# Designing a minibinder against a DUF6511 protein

The target was a DUF6511 domain-containing protein from Gammaproteobacteria, and the sequence used may be just one domain of it. The binding site was a largely helical surface, rich in aliphatic side chains, with a few tyrosines and charged residues among them.

Target sequence: MNSVSPAHPCSRDISASRHVTDLEQKAAESVLAPLADYVMAVGMEKDLGSYSKDEIIGLVDTVLESYHCTLQELYKDEVPF

Starting binder, 77 residues: SSSSRSAEEQLRFLQAIAEIIIRVGGNDPEEFLNDDGEIDYDALEDGLLDALLEHGPDNEESARSFTRKIVEWFKDR

Computed backbone of the complex, before any changes:
Amino acid sequence: MNSVSPAHPCSRDISASRHVTDLEQKAAESVLAPLADYVMAVGMEKDLGSYSKDEIIGLVDTVLESYHCTLQELYKDEVPF
Amino acid sequence: SSSSRSAEEQLRFLQAIAEIIIRVGGNDPEEFLNDDGEIDYDALEDGLLDALLEHGPDNEESARSFTRKIVEWFKDR
């Protein structure tokens, strides 16, 4: 050991801080599955002009609820408060 | 009556729409806000319509109807 310095990089280097944009991007990507499920339930071949107001509300709610819920869960892992 | 690769087109369309909805409703991007910090509904409508016409079905009338209903949702919130 005297001739060569051992190098044990700290495992904390990559677990330090993560940028909020990384969490937001991950949450945004997670929305696609529930959105696809919603559109399949309405009908994948249904004409967009045939979407009712209630179906539009459900689509937007699906996107935003999934996004915010996932982001909140990711935030709990990064910021314990 | 004949649709071939609509599943891939549908996925791209869903991605484009979800991205715009999230930018406005989740983290308001600067490009969809006016100088007063309020949503620019004309910019939102244009962005959604462009995404639909680029990635969605060829029916412009359907794309406009769909876009307007989403914009109305944001206006009513």

Nothing was tested at the bench: all structures and effects on binding are a model's predictions. In each trial, a script mutated the best binder so far, called the parent. Target residues are labelled as such, and all others belong to the binder.

## 1. A18L and I22E

In helix 1, A18 touched target V63, and I22 sat against target A28, V31, V63 and Y67. Following these mutations, predicted binding was sharply reduced, with no reliable pose. Burying a charge among hydrophobic residues is costly, and leucine may have crowded alanine's spot.

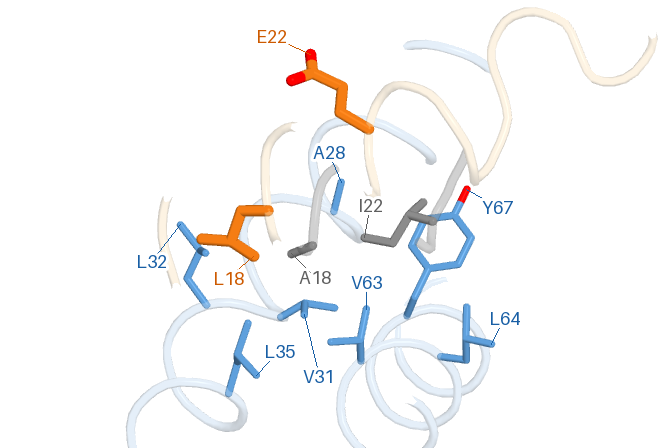
A18L and I22E overlaid on the parent's pose near target V31, V63 and Y67, with old side chains gray, new ones orange and target residues blue. In every panel, a dashed line is a polar contact in that particular model; the description keeps to bonds found in a majority of the models.

## 2. A7N and F66H

A7 had no lasting contact, while F66 in helix 3 nestled among target L48, Y51, I56 and L59. The modelled interaction lost much of its strength and had no convincing pose. Polar histidine probably suited that greasy patch poorly.

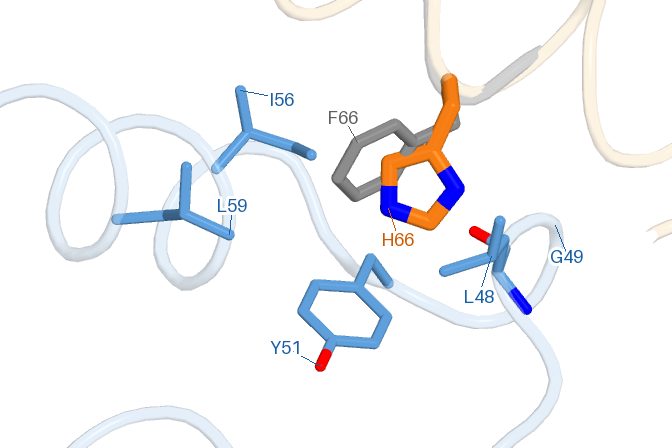
F66H overlaid on the parent's pose beside target L48, Y51, I56 and L59.

## 3. L49A and W73V

L49 in helix 2 made no regular contact, and W73 in helix 3 covered target I57, V60 and L64. Predicted binding held, and the parent stayed. V73 met target I56, I57 and V60, while R77 gained a salt bridge to target D61, perhaps offsetting the lost bulk.

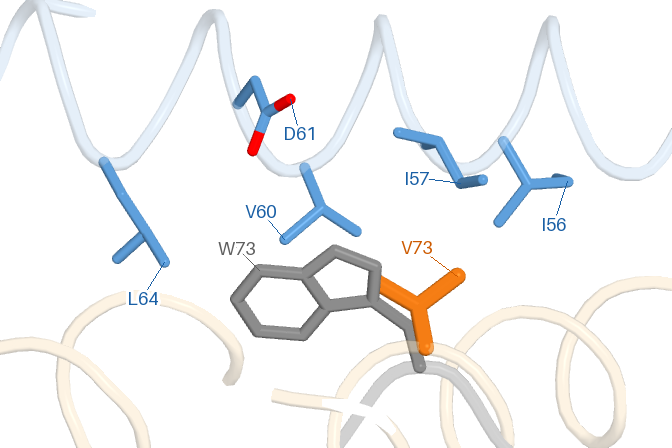
W73V with target I56, I57, V60 and L64.

## 4. S65R and F66E

S65 only grazed target G49, while F66 filled its hydrophobic patch. This variant was expected to bind far less tightly, and could not be placed with confidence. Glutamate likely paid heavily for shedding water there, though R65 may have contributed.

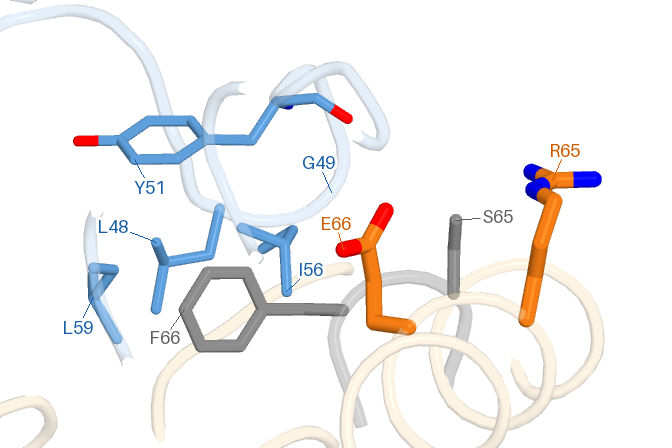
F66E and S65R near target L48, G49 and Y51.

## 5. L14F and W73V

L14 in helix 1 lay against target L35, A36 and V39, and W73 against target I57, V60 and L64. Predicted recognition of the target was better, making this the new parent.

F14 kept target L35 and V39 and reached target L48, Y51 and L59. V73 and R77 behaved as in trial 3, and F74 picked up target V60. Since W73V had brought no gain alongside L49A, the ring's longer reach was the likelier cause.

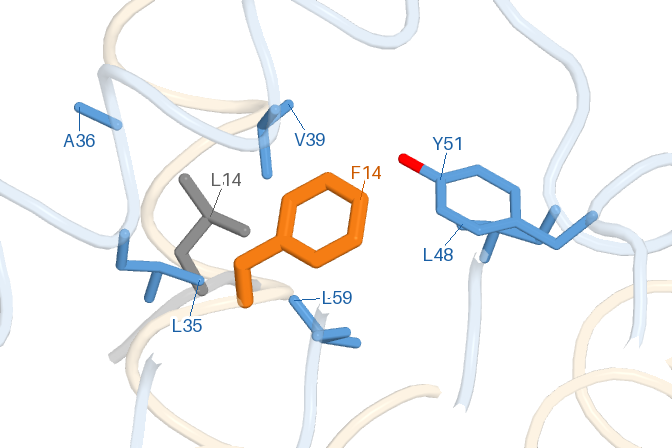
L14F among target L35, V39, L48, Y51 and L59.

## 6. F14Y and R77K

F14 spanned that broad pocket, and the terminal R77 paired with target D61. Predicted binding was judged worse. Y14 touched only target L35, A36 and V39, and K77 lost the salt bridge. Either loss could have mattered.

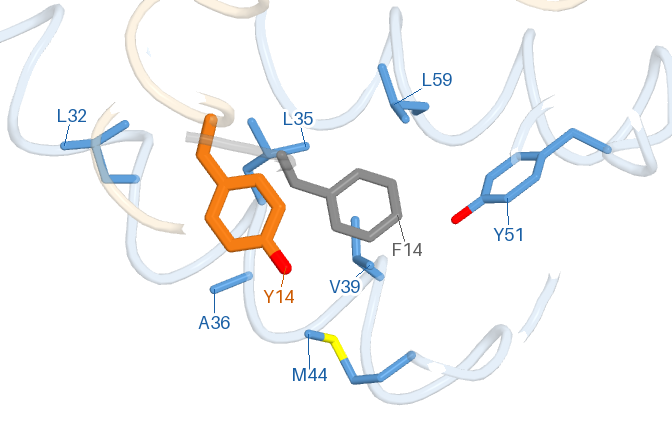
F14Y with target L35, A36, V39 and Y51.

## 7. S62R and K69Q

In helix 3, S62 hydrogen-bonded to target D47 and touched target L48. K69 bonded to the backbone of target Y51 and leaned on target I56. Following the mutations, computed binding fell steeply.

R62 formed a salt bridge with target D47 but left target L48, while Q69 kept only target I56. Arginine may have been too bulky for serine's place, though neither mutation was isolated.

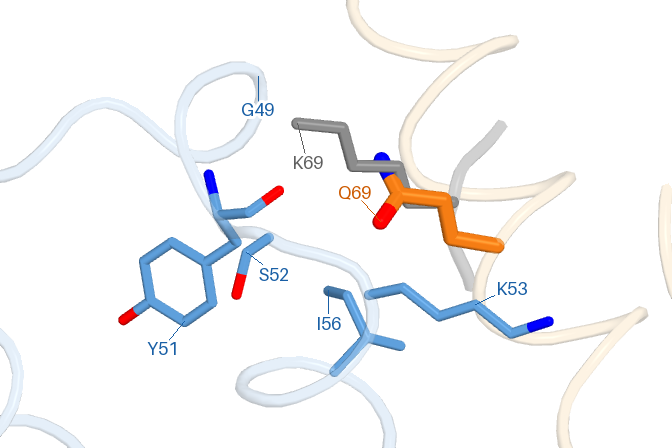
K69Q beside target Y51, K53 and I56.

## 8. Q15S and F66Q

Q15 in helix 1 rested on target L32, and F66 on target L48, Y51 and I56. The predicted interaction lost strength. S15 hardly reached the target, while Q66 left target Y51 and I56 and bonded to target D47, which S62 released. Polar contacts apparently could not replace the ring's packing.

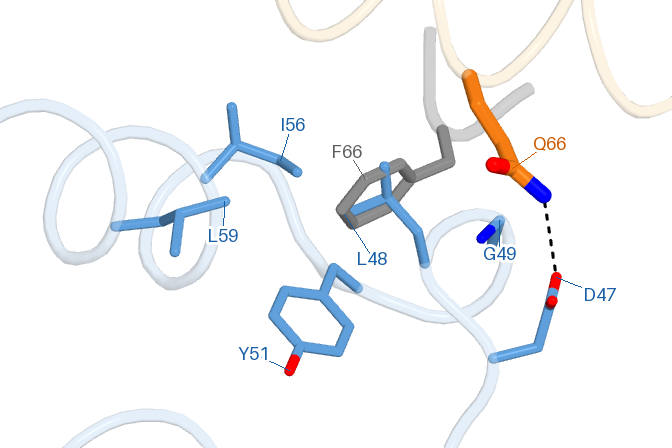
F66Q with target D47, L48, Y51 and I56.

## 9. Q10V and L52V

Q10 in helix 1 touched target M44, and L52 in helix 2 brushed target L48. Modelled binding improved, and both mutations were carried forward. The valines made the same contacts, and I22 lost target V31, so the contacts did not explain the gain. Valine may simply be a better neighbor for methionine.

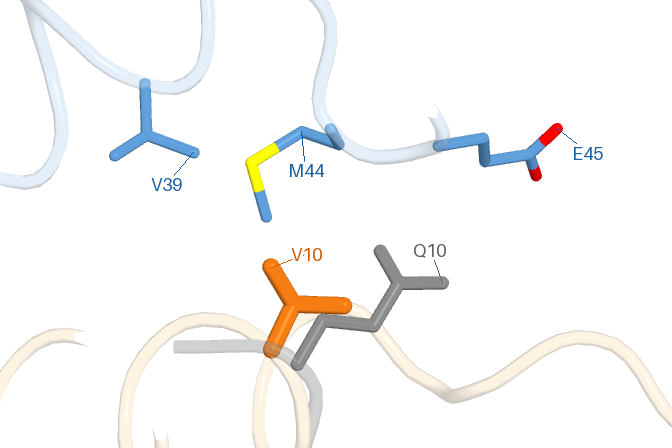
Q10V near target V39 and M44.

## 10. F14Y and K69L

F14 contacted target L35, V39, Y51 and L59, while K69 met target I56 and the backbone of target Y51. This variant was predicted to bind more tightly and became the parent.

Y14 kept those contacts and added a hydrogen bond to target Y51. L69 traded its backbone bond for packing against target Y51, K53 and I56, plausibly a better hydrophobic fit. F14Y had fared differently in trial 6, so its context seemed to matter.

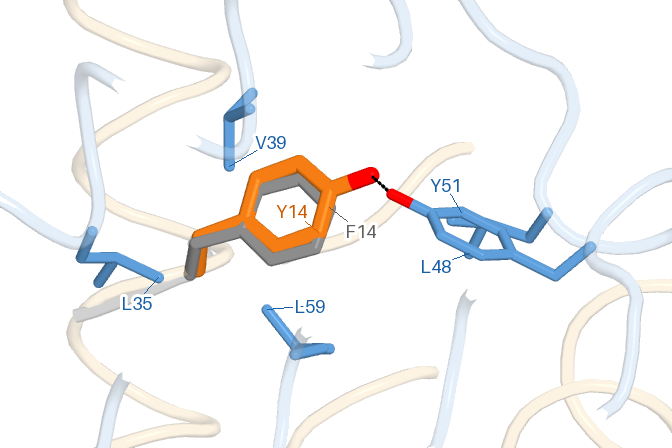
F14Y among target L35, V39, Y51 and L59.

## 11. Q15K and T67S

Q15 lay on target L32, and T67 in helix 3 had no persistent contact. Predicted recognition was intact, and the parent was kept. K15 still touched target L32, presumably through its aliphatic stem, and S67 stayed out of the interface.

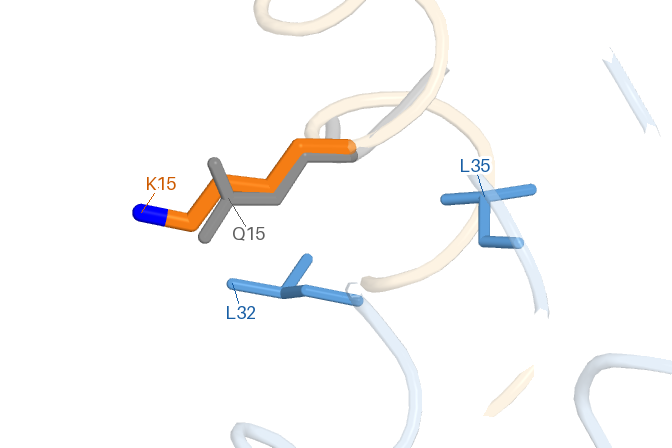
Q15K beside target L32 and L35.

## 12. F13G and Y14M

F13 in helix 1 covered target L48, and Y14 filled the pocket by target Y51. Computed binding was judged worse. G13 lost its contact, and M14 reached only target L35 and V39. Removing both rings probably thinned the packing, and glycine may have loosened the helix.

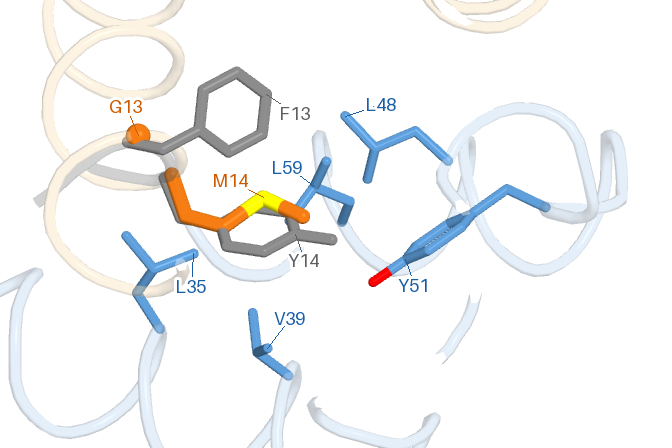
Y14M and F13G with target L35, V39, L48 and Y51.

## 13. N27V and I70V

The loop residue N27 touched target E24 and hydrogen-bonded to target Y67, while I70 in helix 3 met target I56. Following these mutations, predicted binding was greatly reduced, leaving no trustworthy pose. Valine's side chain cannot make that bond, and shortening I70 may have left a gap.

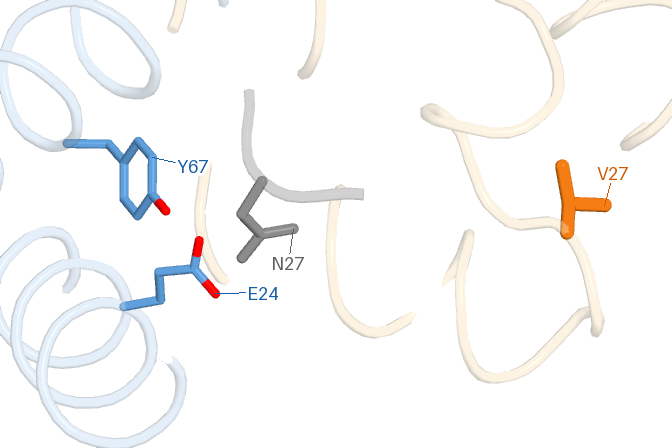
N27V overlaid on the parent's pose near target E24 and Y67.

## 14. Y14V and G25V

Y14 reached target Y51 and L59, and the backbone of G25, in helix 1, bonded to target H68. The modelled interaction weakened drastically. V14 touched only target L35, A36 and V39, while V25 exchanged the bond for contact with target L64. L11, I21 and L69 also lost contacts, suggesting a wider shift.

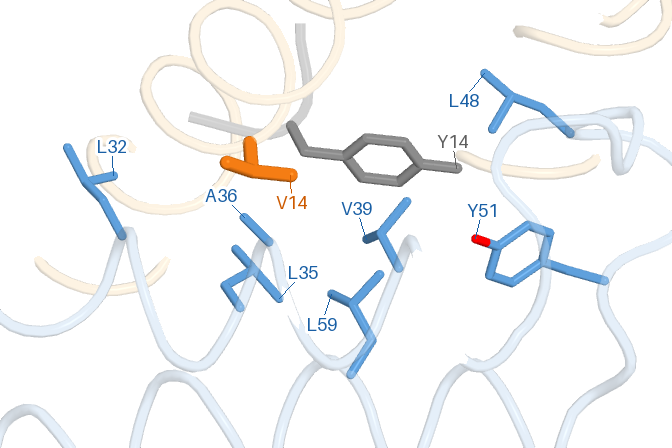
Y14V with target L35, A36, V39 and Y51.

## 15. Y14F and E61R

Y14 was hydrogen-bonded to target Y51, while E61 in helix 3 had no stable contact. Predicted binding held, and the parent remained. F14 lost the bond but packed against the same residues, and R61 stayed clear. The ring thus seemed more important than its hydroxyl.

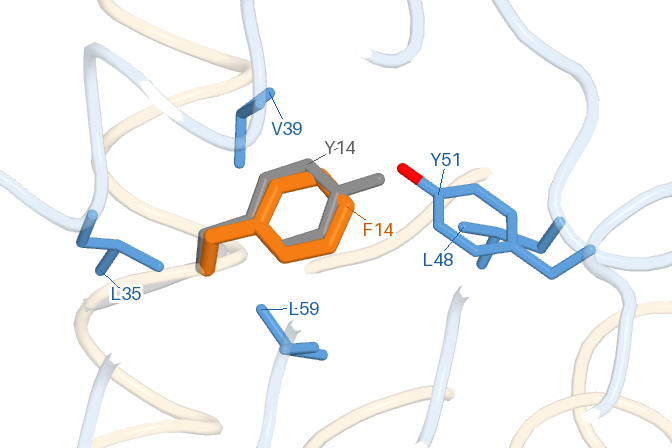
Y14F among target L35, V39, Y51 and L59.

## 16. I22T and D76I

I22 sat against target A28, V31, V63 and Y67, and D76 in helix 3 formed a salt bridge with target K53. This variant was expected to bind less tightly. T22 retained only target Y67, and I76 could not pair with the lysine. Lost packing and lost charge pairing were both plausible causes.

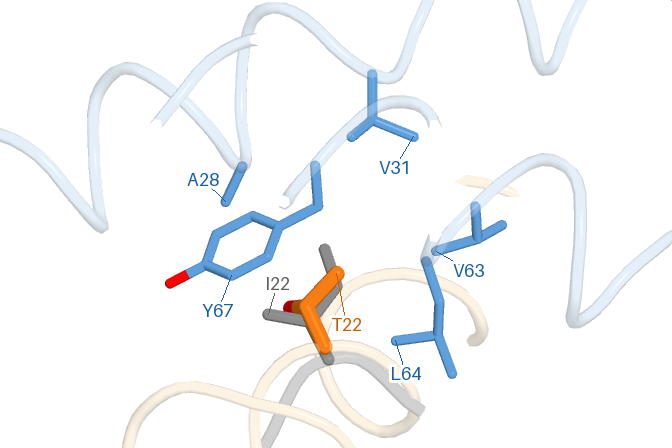
I22T with target A28, V31, V63 and Y67.

## 17. Y14L and V73I

Y14 occupied its pocket, and V73 touched target I56, I57 and V60. Predicted recognition was far poorer. I73 kept valine's contacts, but L14 fell short of target Y51 and L59, and L11 and F66 lost contacts too. The missing ring was the likelier cause.

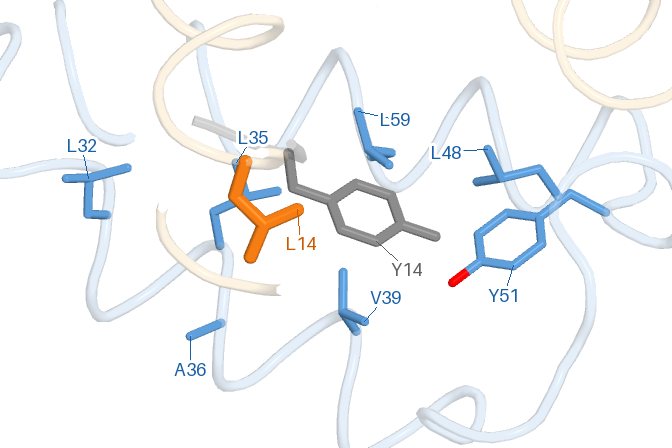
Y14L with target L35, A36, V39, Y51 and L59.

## The best design

The trial 10 design finished on top, carrying Q10V, L14Y, L52V, K69L and W73V. It was predicted to bind far better than the start, with a confidently modelled interface.

Final binder: SSSSRSAEEVLRFYQAIAEIIIRVGGNDPEEFLNDDGEIDYDALEDGLLDAVLEHGPDNEESARSFTRLIVEVFKDR

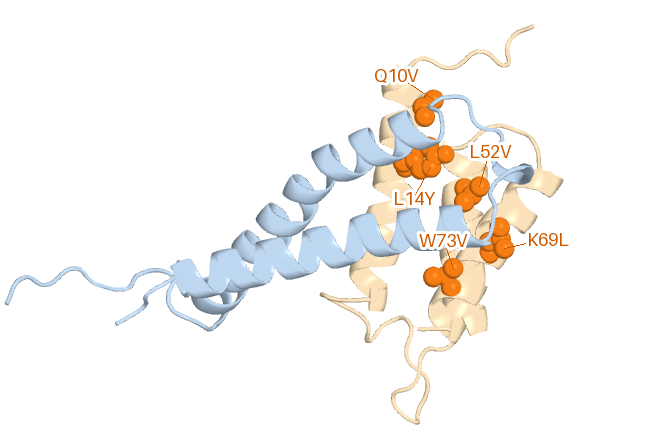
The final complex, with the target pale blue, the binder pale orange and side chains that differ from the start as orange spheres.

## What this target wants

The predictions favor hydrophobic packing from helices 1 and 3, though paired mutations make each position's role an inference. Binder position 14 does best with phenylalanine or tyrosine, reaching from target L35 and V39 to target Y51 and L59. F66 covers target L48, Y51 and I56, while A18, I21 and I22 gather around target V63. Aliphatic side chains suit positions 10, 69, 70 and 73, and position 15 accepts glutamine or lysine.

The favored designs also keep their polar links: the G25 backbone to target H68, N27 to target Y67, S62 to target D47, D76 to target K53 and R77 to target D61. The predictions argue against polar or charged residues at 22 and 66, nonaromatic residues at 14 and, more tentatively, extra bulk at 18, 25 and 62.